Q: One leucine on a target helix lies against a threonine, a lysine and an alanine of the binder. What surrounds it?

The target is a hydrogenase maturation protease from a Bacteroidota bacterium: MSDGKRYTSPGDSERILFAGIGNLLRSDDGVGVALCRKLMPSEHRQILLAEMSIENYIGKINRMAPEKLILVDCVDFGRRPGYWRFLPVEELKETTFHTHHISLKTVSELFDMPVWVLGIQPRRLEFGESLSPDVQATTDHLAEMINASGGTACFNELSAAICLENQ

The starting binder is a nanobody: EVQLVESGGGLVQTGGSLRLSCTASGSISIFDVMGWYRQVPGTQYELVAGITSGGKIAYEDSVKGRFTISRDNAKNTLYLQMNSLKPEDTGMYYCAGVHPIYGSSSWGQGTQVTVSS

In silico complex, binder last:
Amino acid sequence: MSDGKRYTSPGDSERILFAGIGNLLRSDDGVGVALCRKLMPSEHRQILLAEMSIENYIGKINRMAPEKLILVDCVDFGRRPGYWRFLPVEELKETTFHTHHISLKTVSELFDMPVWVLGIQPRRLEFGESLSPDVQATTDHLAEMINASGGTACFNELSAAICLENQ
Amino acid sequence: EVQLVESGGGLVQTGGSLRLSCTASGSISIFDVMGWYRQVPGTQYELVAGITSGGKIAYEDSVKGRFTISRDNAKNTLYLQMNSLKPEDTGMYYCAGVHPIYGSSSWGQGTQVTVSS
């Protein structure tokens, strides 16, 4: 560090809420919940296991008032299992699939803060309590990356990792 | 526990209008979020329109510009005005409210909307 005159601005330590979405009994459809169970809460990171009922948590999430909300779910990007993307919810395409009861895009209009999606490509969606190896590897990698960072740094790290993997 | 009862469904021709009402047995102001859901037999439930206690409103893309959600706290009633109805809007319509303490939904028993060609 070159000097002790660097100042932390109020916006450097954003509180981010990760909401895990999915069905743990449907193999890789449980990935959002599985990833979020691996995340460690901190002053910059809040965790909510919404499972199959994200719509029931809209009011609670708005009262928690995180600066940003990250929805973690399996998403069909048409790519290899374990592929992942981090993007604003408004950029989701119609080809995303949900095993849940409602559209994440429609529900997201009811949240009071910016909403992003951390989507992970599944291999299997039939009955099963385990993630496929490819999806498990991505889950472990992302959890480690997220746990190592805070607030705004976490957000930047996810965005940077996507750029590297797309090269 | 607050009970929700839907009414106003029925048979209507394409292009017609219906107004659904959802009357609560208590104050609807206790709900963080209220919404209208629909289900066509053999399909999943779909959120048609939602409204938060703070006044944010969302619509499913297929109904934007045709449906309007509103509420009257004094009458403990949630409304869905459905205009320019299409056969694709046919389904059972449910009112639901999310309680802030329990985080669970209260659901009505539904009202049938059938749009004929």
């Amino acid at each position: 560090m070159s000097d002790g005159k660097r100042y932390t601005s109020p916006g450097d330590s954003e509180r981010i809420l990760f909401a895990g979405i999915g069905n743990l009994l449907r193999s890789d459809d449980g990935v959002g919940v599985a990833l979020c169970r691996k995340l460690m809460p901190s002053e910059h990171r809040q965790i909510l296991l919404a499972e199959m009922s994200i719509e029931n948590y809209i009011g609670k999430i708005n009262r928690m008032a995180p600066e940003k909300l990250i929805l973690v779910d399996c998403v069909d990007f048409g790519r290899r299992p374990g592929y992942w993307r981090f993007l604003p919810v408004e950029e989701l395409k119609e080809t995303t699939f949900h095993t849940h009861h409602i559209s994440l895009k429609t529900v997201s209009e009811l949240f009071d803060m910016p909403v992003w999606v951390l989507g992970i490509q599944p291999r299997r969606l039939e009955f099963g309590e385990s993630l496929s190896p490819d999806v498990q590897a991505t889950t472990d990698h992302l959890a480690e990356m997220i746990n190592a960072s805070g607030g705004t740094a976490c957000f930047n790290e996810l965005s940077a990792a996507i750029c590297l993997e797309n090269q | 526990e607050v009970q929700l009862v839907e009414s106003g469904g029925g048979l209507v021709q394409t292009g017609g209008s219906l107004r659904l009402s959802c009357t609560a047995s208590g104050s609807i102001s206790i709900f963080d979020v209220m919404g209208w859901y629909r289900q066509v037999p053999g399909t999943q439930y779909e959120l048609v329109a939602g409204i938060t206690s703070g006044g944010k409103i969302a619509y499913e893309d297929s109904v934007k510009g045709r449906f309007t959600i509103s509420r009257d706290n004094a009458k403990n009633t949630l409304y869905l005005q459905m205009n320019s109805l299409k056969p694709e809007d046919t389904g059972m319509y449910y009112c639901a409210g999310v309680h802030p303490i329990y985080g669970s939904s209260s659901w009505g028993q539904g009202t049938q909307v059938t749009v004929s060609s």

A: That is target Leu110, numbering each chain sequentially rather than by antibody convention. The binder's CDR2 loop covers it, the framework meets target Ile102 and Thr106, and CDR1 and CDR3 face the target helix spanning Asn56 to Arg63. None of these binders has been made or assayed, so all structures and outcomes are predictions.

Q: Gain, loss or no change from binder mutations V33S and V98R?

A: A large predicted loss. Binder Val33 in CDR1 rests on target Ile58, and Val98 in CDR3 on target Asn56; the mutant has no reliable placement. Lost hydrophobic packing or arginine's bulk could be responsible.

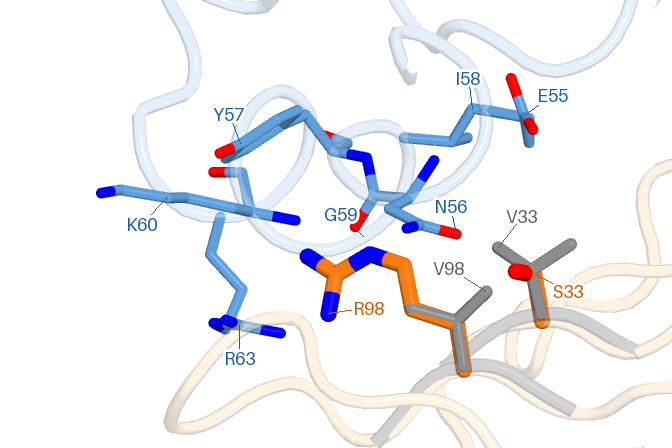
V33S and V98R are overlaid on the parent's pose near target Asn56 and Ile58, with old side chains gray, new ones orange and target residues blue. Dashes in these pictures mark polar contacts in a single prediction; the description keeps to bonds found in a majority of the models.

Q: Assess whether K56M with P100D damages binding.

A: It does; predicted binding suffers badly, with no dependable pose. Binder Lys56 in CDR2 hydrogen-bonds to target Phe111's backbone, which methionine's side chain cannot do. Replacing CDR3's Pro100, whose backbone bonds to target Arg63, may also contribute.

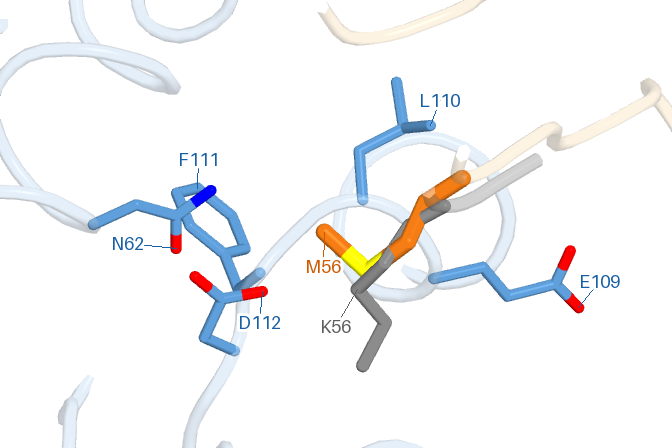
K56M is shown beside target Leu110, Phe111 and Asp112.

Q: Is Y59H with V98T neutral for binding?

A: No, it is predicted to be beneficial, and this mutant becomes the parent sequence. Binder position 59 in CDR2 still grazes target Thr106 and Glu109, and Thr98 still meets target Asn56. Threonine may suit that polar neighbor, but the contacts don't explain the gain.

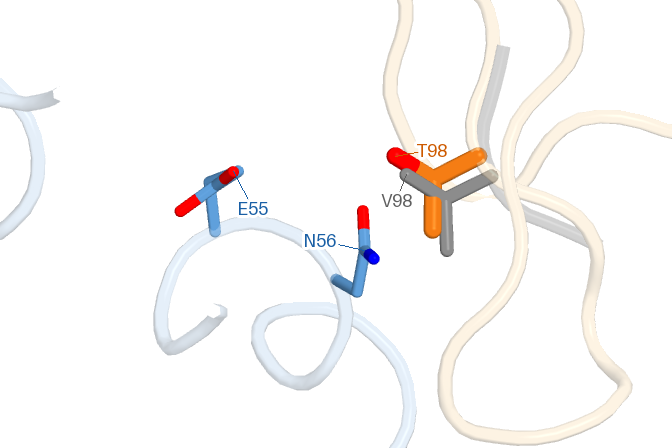
V98T is shown beside target Glu55 and Asn56.

Q: After A58Y, does binding go down?

A: Yes, sharply in the prediction. Binder Ala58 in CDR2 sits against target Glu109 and Leu110, and the mutant finds no convincing fit. There is probably no room for a ring.

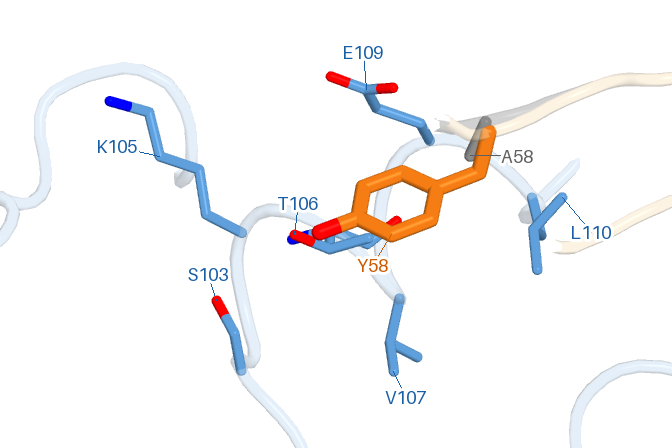
A58Y is overlaid on the parent's pose near target Thr106, Glu109 and Leu110.

Q: Does G50L with K56T tend to improve or spoil binding?

A: It is expected to spoil it severely, leaving the pose uncertain. Leucine may crowd the spot where CDR2's Gly50 skims target Leu110, while threonine is probably too short for lysine's bond to target Phe111.

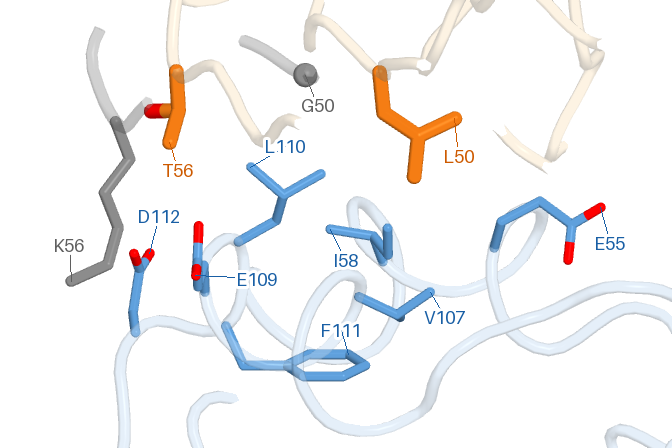
G50L and K56T are shown near target Leu110 and Phe111.

Q: I need a binder at least as good as the parent sequence. Does T98Y clear that bar?

A: No, it is predicted to fall far short. Binder Thr98 fits against target Asn56, whereas tyrosine yields no trustworthy pose. Together with the arginine mutant, this suggests limited space.

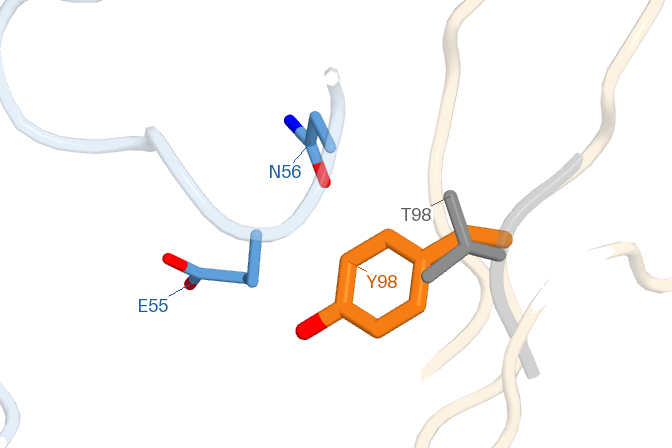
T98Y is shown beside target Glu55 and Asn56.

Q: Gain, loss or no change from I57H with Y102D?

A: Essentially no predicted change, so the parent sequence stays. Binder position 57 in CDR2 remains peripheral. CDR3's Tyr102 lies against target Tyr57 and Lys60, while aspartate makes no lasting contact, and binder Leu47 leaves target Thr106. Those contacts seem dispensable here.

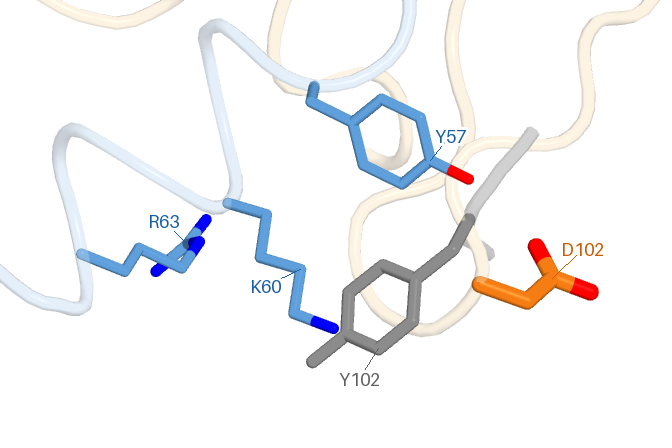
Y102D is shown near target Tyr57, Lys60 and Arg63.

Q: Assess whether K56N with H59Y damages binding.

A: It does; modelled binding suffers greatly, and no clear pose emerges. The starting binder accommodates Tyr59, so suspicion falls on losing Lys56's long reach across target Leu110 to Phe111.

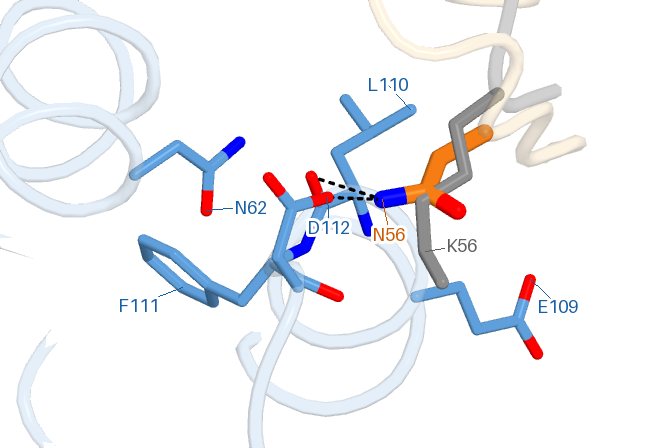
K56N is shown beside target Leu110, Phe111 and Asp112.

Q: Is G103P a neutral change?

A: No, it is computed to help, and it joins the parent sequence. CDR3's Gly103 only brushes target Asn56 and Tyr57; proline makes a backbone hydrogen bond to the former and leans on the latter. A compact side chain may steady the loop while adding packing.

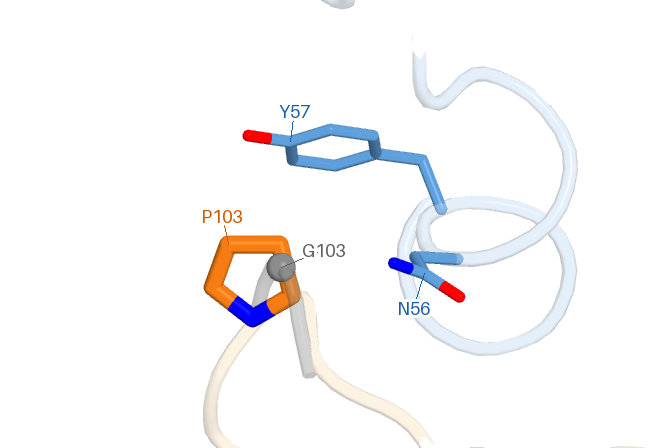
G103P is shown beside target Asn56 and Tyr57.

Q: After G50P with H59Y, does binding drop?

A: No, predicted binding stays about level, and neither mutation is kept. Binder Pro50 reaches target Ile102 and Leu110, while Tyr59 remains marginal. The framework trades contacts: Tyr37 and Leu47 gain target His101, and Leu47 swaps target Thr106 for Glu55, but binder Gln44 loses target His101.

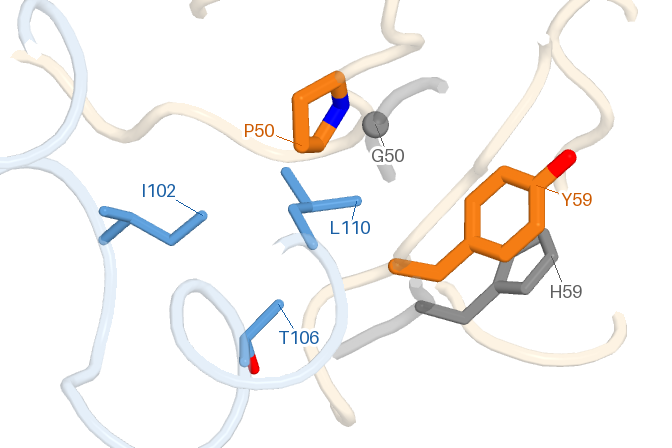
G50P and H59Y are shown near target Ile102, Thr106 and Leu110.

Q: Does G50P alone improve or spoil binding?

A: Seemingly neither, by prediction, so binder Gly50 stays. Proline presses on target Leu110 and the framework gains contacts with target Glu55, but binder Gln44 and Leu47 again leave target His101 and Thr106. The exchanges may cancel.

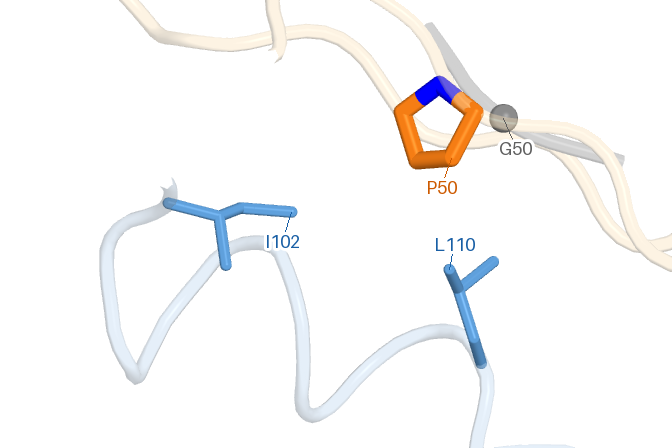
G50P is shown beside target Ile102 and Leu110.

Q: Does T98P with P103V at least match the parent sequence?

A: No, its predicted binding falls far short. Binder Pro98 moves against target Asn56, but Val103 loses both the bond to that residue and the packing on target Tyr57. Binder Lys56 also loses a salt bridge to target Asp112. Either mutation could distort CDR3.

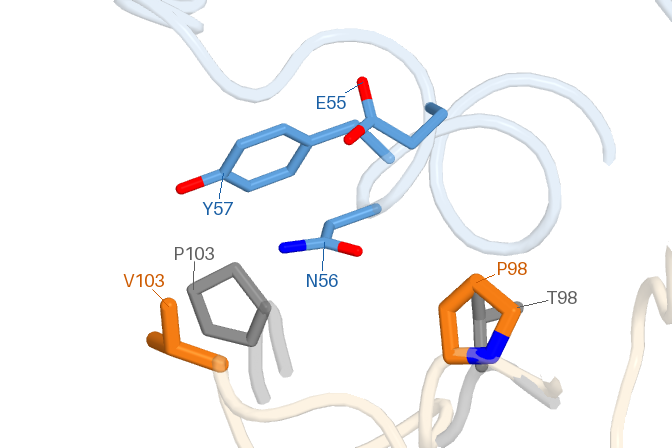
T98P and P103V are shown near target Glu55, Asn56 and Tyr57.

Q: Gain, loss or no change from P100V with S104G?

A: A predicted loss. Binder Val100 keeps the backbone bond to target Arg63, but position 104 loses its faint touch on target Asn56, and binder Pro103 slips off target Tyr57. Removing a proline and adding a glycine may loosen CDR3.

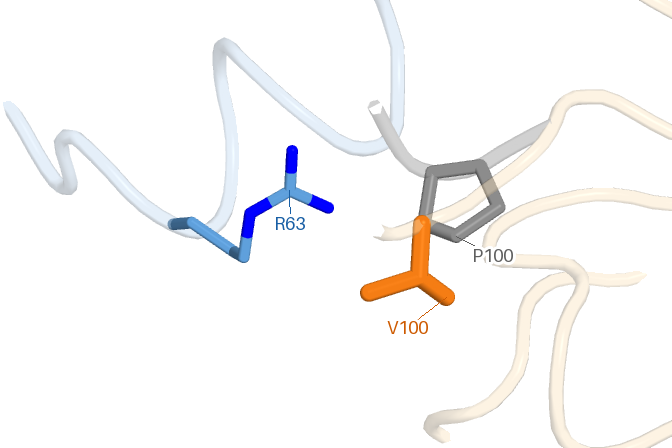
P100V is shown beside target Arg63.

Q: Assess whether T52P with H59D damages binding.

A: It does; computed binding suffers heavily, with no settled pose. Proline could bend CDR2 where Thr52 covers target Leu110, and aspartate could repel target Glu109.

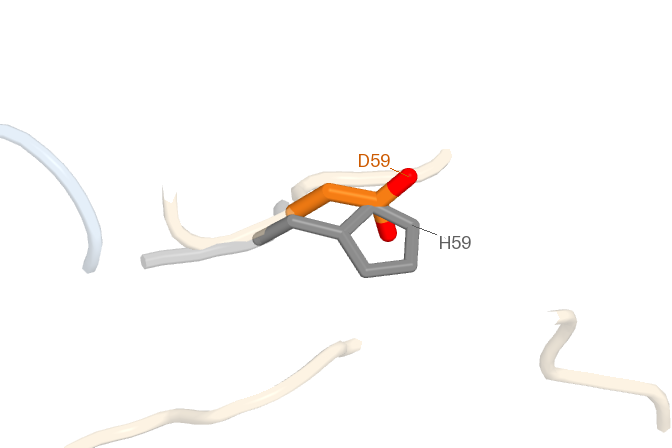
H59D is shown with no target residue close enough to draw.

Q: Is I57S with S104Q neutral?

A: No, it is predicted to be detrimental. Binder position 57 still grazes target Leu110, Gln104 loses serine's light contact with target Asn56, and binder Leu47 leaves target Thr106. These small shifts don't clearly explain the decline.

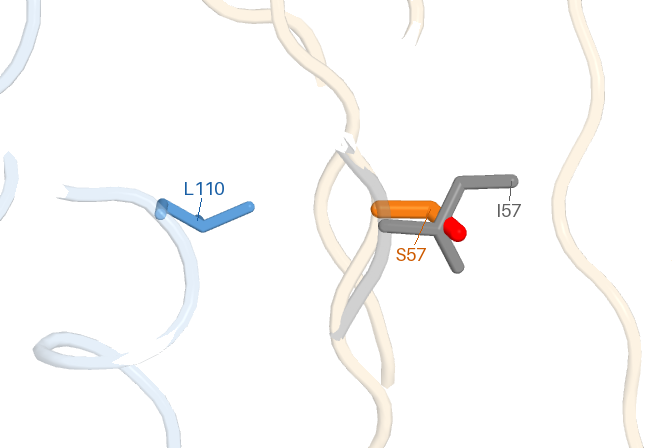
I57S is shown near target Leu110.

Q: After P100W with P103A, does binding go down?

A: No, it is predicted to go up, and both mutations are kept. Binder Trp100 trades proline's backbone bond for packing on target Gly59 and Arg63, where glycine plausibly leaves room for a broad ring. Binder Ala103 preserves the contacts with target Asn56 and Tyr57. Binder Gln44 gains a bond to target His98's backbone, and Lys56 swaps its salt bridge for packing on target Phe111. Neither mutation can be credited alone.

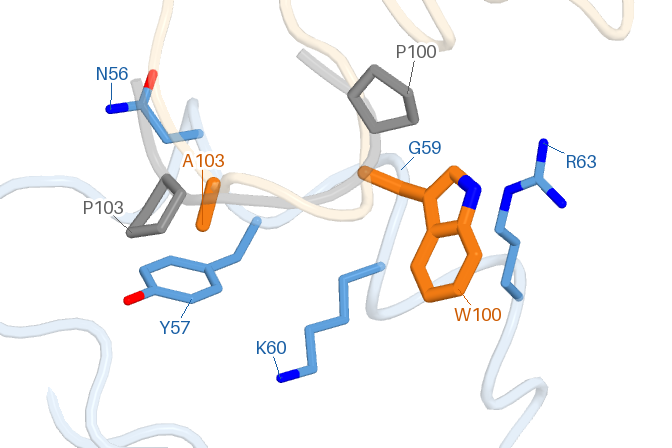
P100W and P103A are shown near target Asn56, Tyr57, Gly59 and Arg63.

Q: Which design is best overall?

A: That mutant, carrying Y59H, V98T, P100W and G103A relative to the start. It is predicted to bind far better than the starting nanobody, with moderate confidence in the interface.

Its sequence is: EVQLVESGGGLVQTGGSLRLSCTASGSISIFDVMGWYRQVPGTQYELVAGITSGGKIAHEDSVKGRFTISRDNAKNTLYLQMNSLKPEDTGMYYCAGTHWIYASSSWGQGTQVTVSS

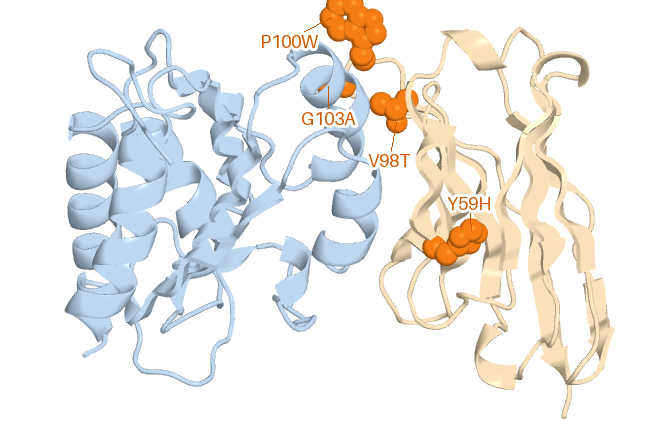
The final complex shows the target in pale blue and the binder in pale orange, with side chains that differ from the start as orange spheres.

Q: What does this target want from a binder?

A: Around target Leu110, the predictions favor binder Thr52, a small Ala58 and a long Lys56 donating a hydrogen bond to target Phe111's backbone. Near target Asn56 they favor compact binder residues: Thr98, Ala103 and Ser105. Binder Trp100 offers a flat surface to target Gly59 and Arg63.

Binder Val33, Tyr37 and Leu47 cover the target's hydrophobic Ile58 and Ile102, while binder Asp32, Asp61 and Lys64 pair with target Arg63, Lys105 and Glu109, respectively.

The predictions argue most directly against bulk at binder positions 58 and 98. On the weaker evidence of paired mutations, they also discourage replacing Lys56 or Ser104, or putting proline at 52 or 98.